Researcher: The target is a DUF5615 domain-containing protein from the Microgenomates group.

Target sequence: MPSRKHKRYNLLLDEGLPPRQNYHRLNNLHDVKHIKHDSKLGGAADKKVLEKAKKESRILVTFNIKDFKLLIHEDTPSIIALSPKLTNLQADLKICKLLRKLKTGEKKGYLISISNSGIILKRRLINQDNKLKI

Starting minibinder sequence: HLSIEDLDQLAYDLMQQGIPVDEIIERLVEFARENGIKNLRPERRGNDIYIYLIQGNEEIIYLMSRSFLSDEDEDEDEDEDEDQ

Folding the sequences together gives this model.
């Protein structure tokens, strides 16, 4: 049986998501942890969740784009925000499809929205605006 | 914001109709011109369409792929000759 060459990513599922066993394909192809069930950090503030994702070099997966949008920057892990309208099976498949297309440079700093209508990647442009301050 | 989502909807409507990728790109560029969407840069990568757009201090990338229309895994139609 020919070996499939694919990138293997490290992922962290936020507290609002079901356990990693509900994402069978994702959990089989990648290294998946859940913040509550696999990391004993349930109920943690969003900043601590993102800090743990950064420490372990994990892409964060969440339903809650609003809370993480303000925390993301070039050095934070990328964040996959799932539409709550996706079933677990749809999310499982769509995350895997995204990860096959993801470039190494997109592991950090991107806010990645996955919905039934498509995938959108956003990042804040790194123009040293932090140095110019308005 | 809604104008950007109209572009995404148009792309997937054309994909469902079986329109070739190069023609989809042409229609997306035309749609963008007609609706005043500036700084749009389409890029074809195989059967995928990447639409790069800069709005304010953000880069936005719309990744459009026929593989996202299916609820099935499409491993057999994977780009295996592209491992770099």
């Amino acid at each position: 049986m020919p070996s499939r060459k694919h990138k293997r990513y490290n992922l962290l599922l936020d507290e609002g998501l079901p356990p990693r066993q509900n994402y069978h394909r994702l959990n089989n192809l990648h290294d998946v942890k859940h913040i509550k069930h696999d990391s004993k950090l349930g109920g943690a503030a969003d900043k601590k969740v993102l800090e743990k994702a950064k420490k372990e070099s994990r892409i964060l997966v969440t339903f809650n784009i609003k809370d993480f949008k303000l925390l993301i920057h070039e050095d934070t892990p990328s964040i996959i925000a799932l539409s709550p309208k996706l079933t677990n099976l749809q999310a499982d498949l769509k995350i895997c499809k995204l990860l096959r297309k993801l470039k190494t440079g997109e592991k950090k700093g991107y806010l990645i929205s996955i919905s039934n209508s498509g995938i959108i990647l956003k990042r804040r442009l790194i123009n040293q605006d932090n140095k110019l301050k308005i | 914001h809604l104008s950007i989502e109209d572009l995404d909807q148009l792309a997937y409507d054309l994909m469902q109709q079986g329109i070739p990728v190069d023609e989809i790109i042409e229609r997306l560029v035309e749609f963008a011109r007609e609706n005043g969407i500036k700084n749009l840069r389409p890029e074809r990568r195989g059967n995928d369409i990447y639409i790069y757009l800069i709005q304010g201090n953000e880069e936005i990338i719309y990744l459009m792929s026929r593989s996202f229309l299916s609820d099935e895994d499409e491993d057999e139609d994977e780009d295996e000759d592209e491992d770099q």

Every effect discussed rests on how a structure prediction rates the interface, so structures and outcomes alike are computed, not measured.

Binder P42, in strand 1, has no lasting contact with the target. Is the predicted effect of P42G on affinity positive, negative, or null?

Modeller: Positive, so this variant becomes the working design. G42 makes no lasting contact either, but the binder shifts: its I4 meets target I120, and its D8 hydrogen-bonds to target S115 and the N116 backbone. Proline restricts the backbone and lacks an amide hydrogen, so replacing it may let the sheet settle differently.

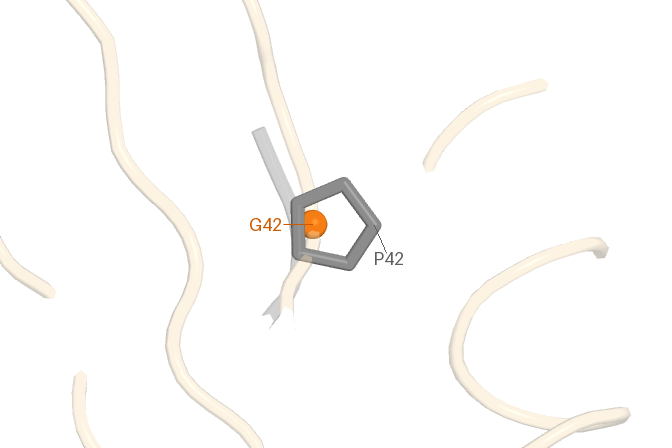
P42G, with the old side chain gray and the new residue orange; target residues, blue in close-ups, are too distant to appear here. Only one of the repeated predictions is pictured each time, with dashes for its possible hydrogen bonds; the text goes by what most predictions agree on, which may be fewer bonds.

Researcher: E80, in the binder's acidic tail, lies against target R4. Tell me whether E80Y gains or loses predicted affinity.

Modeller: Neither, and the edit is left out. Y80 has no persistent partner, which suggests that the R4 contact contributes little.

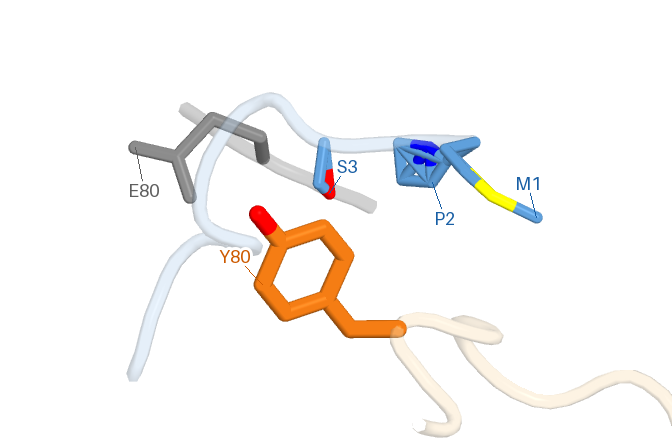
E80Y near target M1, P2 and S3, with the old binder overlaid on the new pose.

Researcher: Does E80A, shortening that same neighbour of target R4, make this a weaker binder in the model?

Modeller: No, predicted binding is unchanged, and E80 stays. Alanine also gives up the contact, so neither charge nor size seems important here.

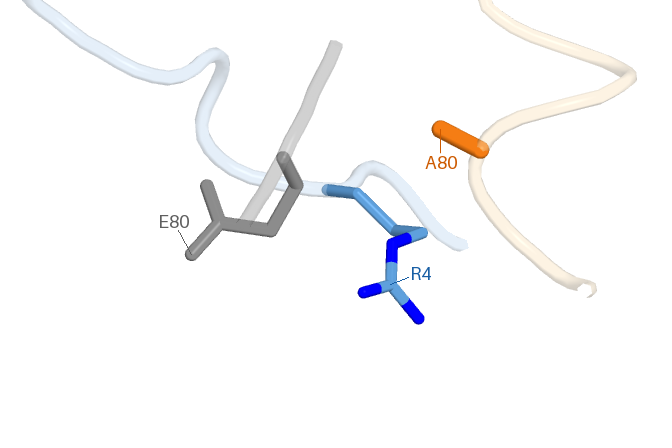
E80A near target R4, with the old binder overlaid on the new pose.

Researcher: Next door, binder D81 has no regular target partner. Does the D81W variant hold on more tightly?

Modeller: Seemingly not; its predicted grip loosens greatly. W81 rests against target P2, S3 and R4. Binder F68 gains target K94 and I114, while binder E59 loses target L125. These changes don't explain so large a drop, but added contacts are clearly no guarantee of improvement.

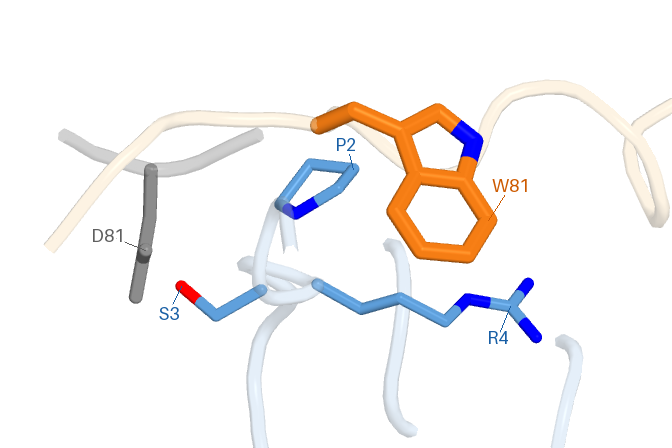
D81W with target P2, S3 and R4, the old binder overlaid on the new pose.

Researcher: Binder loop residue R66 also lacks a stable target contact. Does R66Y compromise modelled binding relative to the working design?

Modeller: Yes, severely. Y66 meets target K122, and the binder adopts a different pose. The ring may favor a competing arrangement, or the arginine may have supported the original one indirectly.

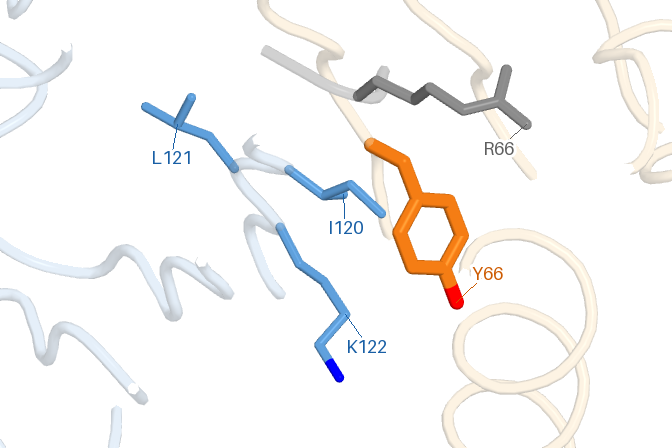
R66Y with target I120, L121 and K122, the old binder overlaid on the new pose.

Researcher: N39, in binder strand 1, just grazes target I134. Might N39E be expected to bind more poorly?

Modeller: No; it is expected to bind better, and the working design becomes P42G+N39E. E39 sits against target K131 and L132, while binder Y52 gains L132 and binder I54 gains K131. A longer side chain may suit this spot beside the target loop, though the contacts don't establish the cause.

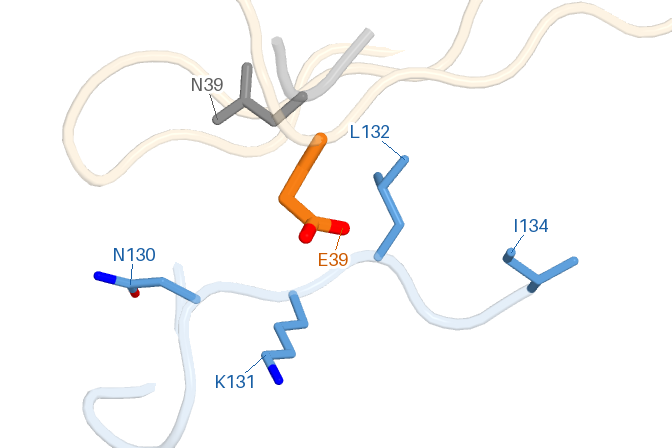
N39E with target N130, K131, L132 and I134.

Researcher: Q16, in binder helix 1, makes no sustained target contact. Is the computed effect of Q16K on affinity positive, negative, or null?

Modeller: Null, so Q16 stays. The lysine finds no partner either, probably because it is too far from the interface.

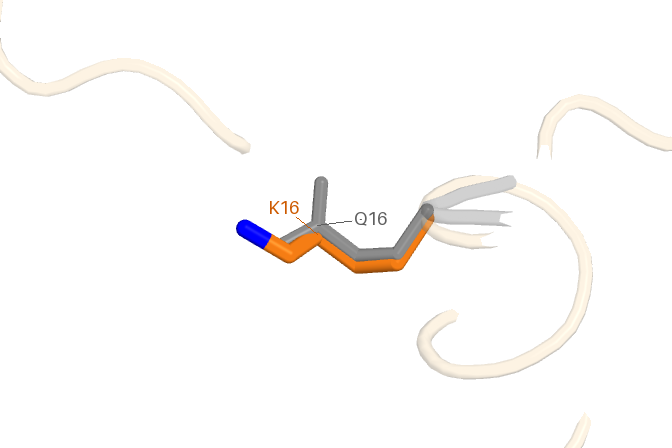
Q16K, with no target residue near enough to draw.

Researcher: I60, in binder strand 3, leans on target K122. Tell me whether I60D is predicted to gain or lose affinity.

Modeller: It loses a great deal, and the prediction can no longer place the binder reliably. Aspartate beside lysine might look attractive, but isoleucine probably uses the lysine's hydrocarbon stem. Aspartate is also a poor strand former and may destabilize the strand that pairs with the target.

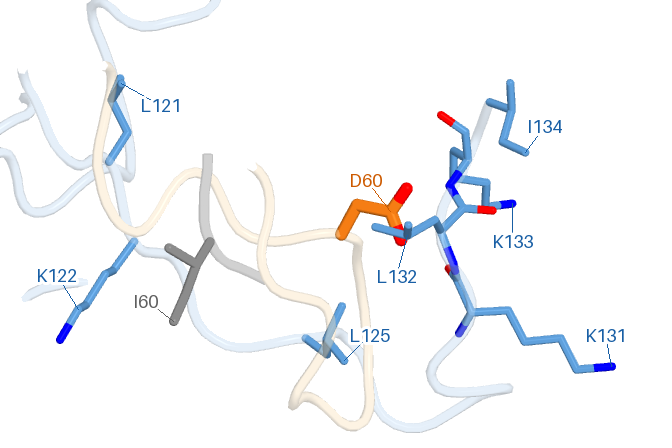
I60D laid onto the earlier pose, with target residues including L121, K122 and L132.

Researcher: E30, in binder helix 2, has no consistent target partner. Does E30R make this a weaker binder?

Modeller: No, predicted binding is unchanged, and E30 stays. R30 also stays clear of the target. Binder D48 stops packing against target K101, apparently at little cost.

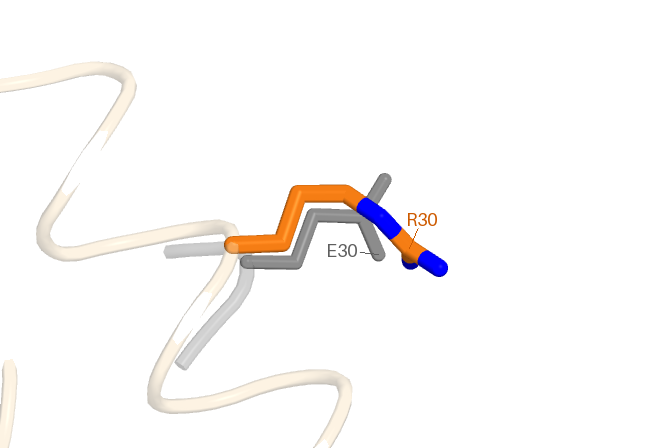
E30R, with no target residue near enough to draw.

Researcher: Y62, in binder strand 3, hydrogen-bonds to target S115 and lies against I120. Does the Y62V variant hold on more tightly?

Modeller: Seemingly not; its modelled grip stays similar, and Y62 remains. V62 only brushes target I119. Binder D8 loses its hydrogen bonds to target S115, N116 and S117 but settles against S117 and I120, and binder Y12 also meets S117. That repacking may compensate, and valine suits a strand well.

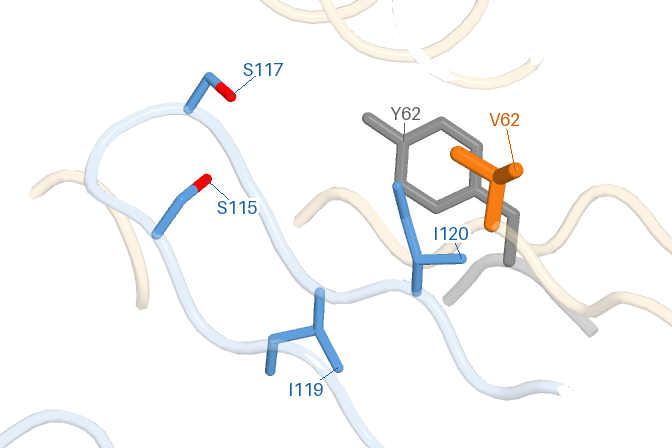
Y62V with target S115, S117, I119 and I120.

Researcher: N57, in the binder loop before strand 3, shares a backbone hydrogen bond with target L125. Does N57W compromise predicted binding?

Modeller: Yes, badly. W57 keeps that bond, but binder E39 loses target K131, and binder D8 loses its bonds to the target's N116 and S117 backbone. Y62V tolerates losing those D8 bonds, so the cause may lie in the loop: asparagine adopts turn conformations that tryptophan disfavors.

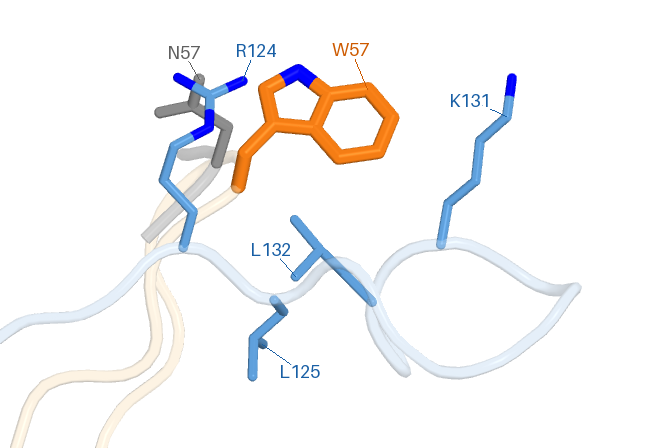
N57W with target R124, L125, K131 and L132.

Researcher: L63, in binder strand 3, touches target K101 and I119 and pairs with the I119 backbone. Might L63P be expected to bind more poorly?

Modeller: Yes, far poorer binding is expected. P63 touches target I119 and L121, but the backbone bond is gone and the pose shifts. Binder D8 loses its hydrogen bonds, while binder E43 forms a salt bridge with target K103 and binder R45 reaches K101 and K103. Proline cannot donate a backbone hydrogen bond, so it likely disrupts the pairing between the chains.

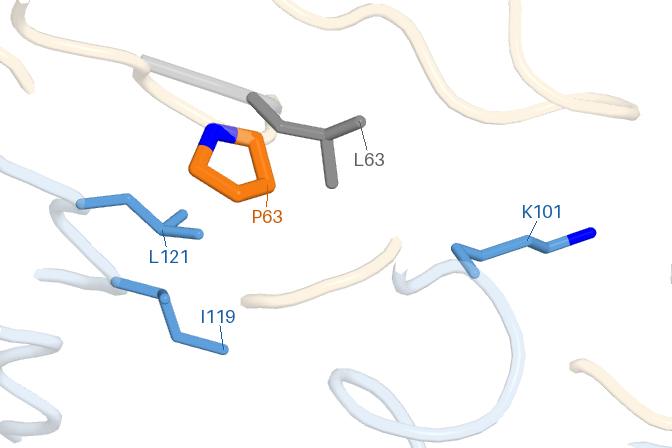
L63P with target K101, I119 and L121.

Researcher: E82, in the binder's tail, has no lasting target contact. Is the predicted effect of E82T on affinity positive, negative, or null?

Modeller: Null, and the edit is not kept. T82 is equally unengaged, and such an acidic tail can probably spare this charge.

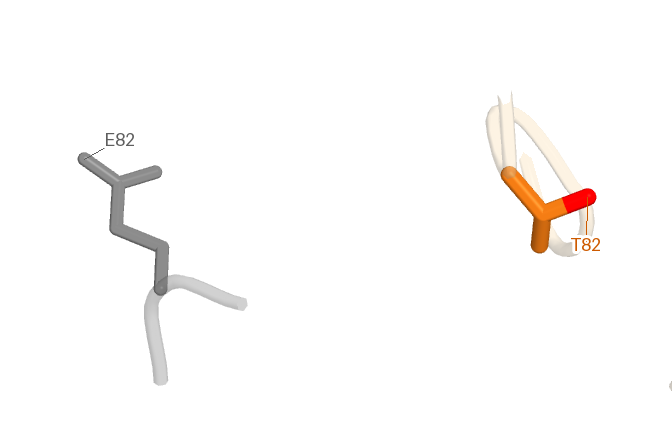
E82T, with the old binder overlaid on the new pose and no target residue near enough to draw.

Researcher: M64, in binder strand 3, rests on target S117. Tell me whether M64T gains or loses affinity.

Modeller: It loses heavily in the prediction, with no dependable pose from which to read new contacts. Short, branched threonine may fail to fill the space that flexible methionine occupies, against the target or within the binder.

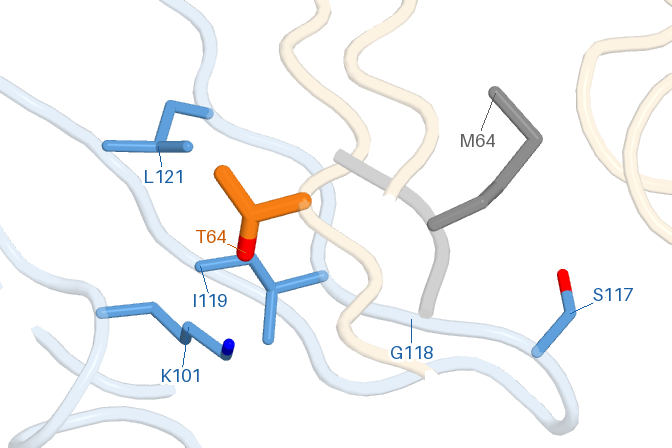
M64T laid onto the earlier pose, with target residues including S117, G118 and I119.

Researcher: E59, in binder strand 3, touches target R123 and L125, making both a salt bridge and a backbone hydrogen bond with R123. Does E59A make this a weaker binder?

Modeller: No, computed binding is unchanged, though the working design keeps E59. A59 loses the salt bridge but retains the backbone bond and the L125 contact. The backbone seems to matter more here than the charge.

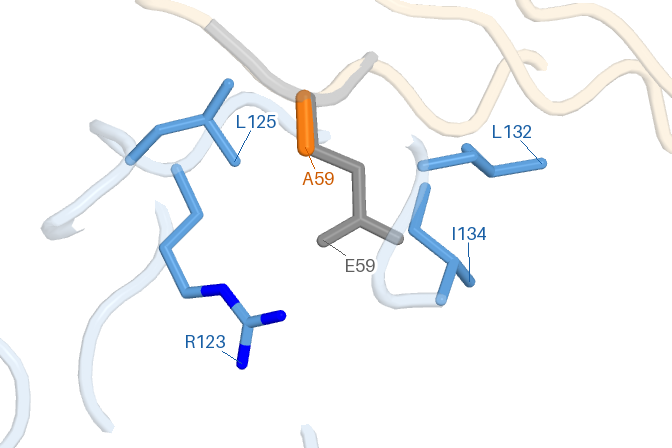
E59A with target R123, L125, L132 and I134.

Researcher: Binder loop residue F68 nestles between target helix residues K97 and L98 and target S117, G118 and I119. Does the F68T variant hold on more tightly?

Modeller: Seemingly not; its predicted grip is much looser. T68 keeps only I119 of those partners and adds a hydrogen bond from its backbone to target K94. The pose shifts, with binder E59 bonding to target Y110, binder S67 to target K97, and binder D8 losing its hydrogen bonds. Threonine is probably too small to span helix and strand as the ring does.

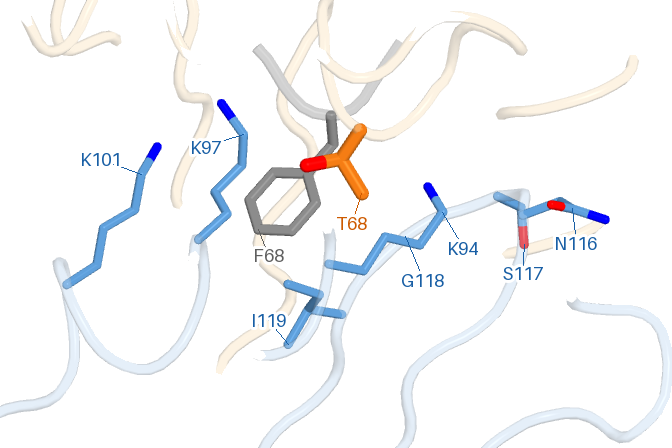
F68T with target residues including K94, K97, S117 and I119.

Researcher: Binder L69, in the same loop, only skims target N116 and S117. Might L69H be expected to bind more poorly?

Modeller: Yes, much poorer binding is expected, and the binder's placement becomes uncertain. Such light contacts don't explain this. Leucine may help position the loop carrying F68, but that is conjecture.

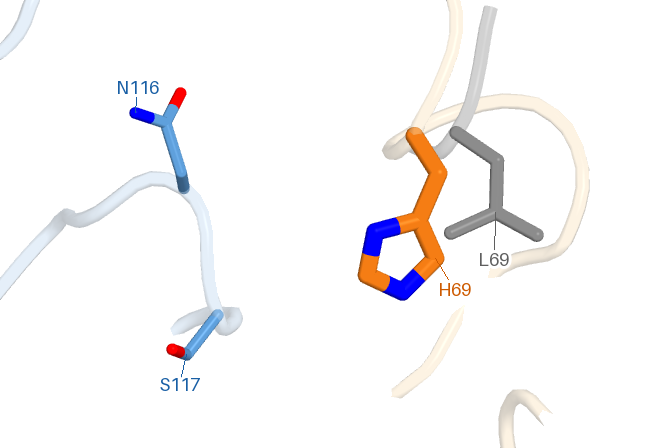
L69H with target N116 and S117.

Researcher: E78, in the binder's tail, has a glancing contact with target R100. Is the modelled effect of E78L on affinity positive, negative, or null?

Modeller: Null, so E78 stays. L78 lies against target R4 instead, and binder F68 adds target K101. This part of the tail seems able to trade partners with little consequence.

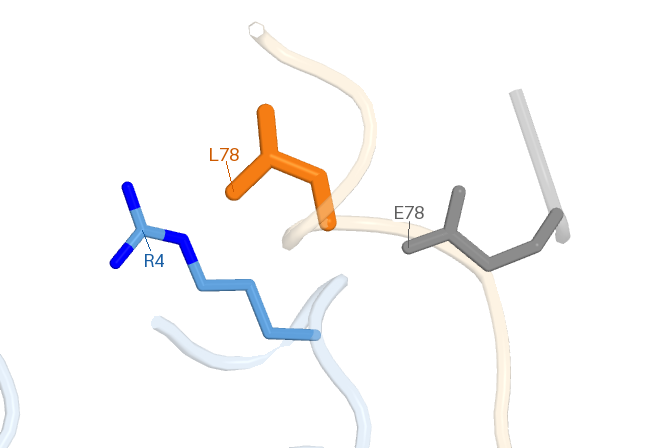
E78L with target R4, the old binder overlaid on the new pose.

Researcher: Binder E39 sits against target K131 and L132. Tell me whether reversing its charge with E39K gains or loses affinity.

Modeller: Neither; predicted affinity is about the same, and E39 stays. K39 has no stable contact, binder I54 loses target N130 and K131, and binder D48 stops packing against target K101. The benefit of N39E therefore seems to need neither negative charge nor those contacts. Both longer residues may simply suit the strand better than asparagine.

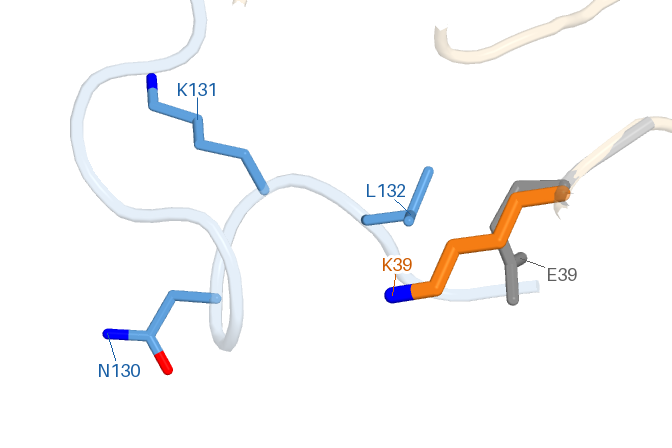
E39K with target N130, K131 and L132.

Researcher: Which design ranks highest overall?

Modeller: P42G+N39E, which has a confidently modelled interface and is predicted to bind far better than the start.

Its sequence: HLSIEDLDQLAYDLMQQGIPVDEIIERLVEFARENGIKELRGERRGNDIYIYLIQGNEEIIYLMSRSFLSDEDEDEDEDEDEDQ

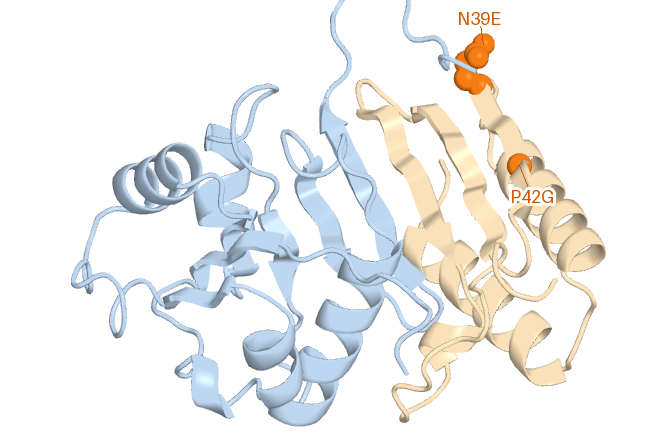
The whole P42G+N39E complex, with the target pale blue, the binder pale orange and the changed residues as orange spheres.

Researcher: What does this target want from a binder?

Modeller: The predictions favor a binder strand paired along the target's strand, with backbone hydrogen bonds from binder N57, E59, I61, L63 and S65 to target L125, R123, L121, I119 and S117, respectively. On the binder, they favor hydrophobic side chains at 60, 63, 64 and 69, a large ring at 68 between the target's helix and strand, and asparagine in the loop at 57, although each preference rests on a single replacement. Glycine outranks proline at 42, and glutamate or lysine serves at 39.

They disfavor proline or aspartate in the pairing strand, threonine at 64 or 68, histidine at 69, and bulky aromatics at 57, 66 or 81. Binder positions 16, 30, 59, 62, 78, 80 and 82 tolerate the edits tried. Overall, preserving strand pairing and the nonpolar packing around it appears to matter more to predicted binding than keeping the E59 salt bridge or adding contacts in the tail.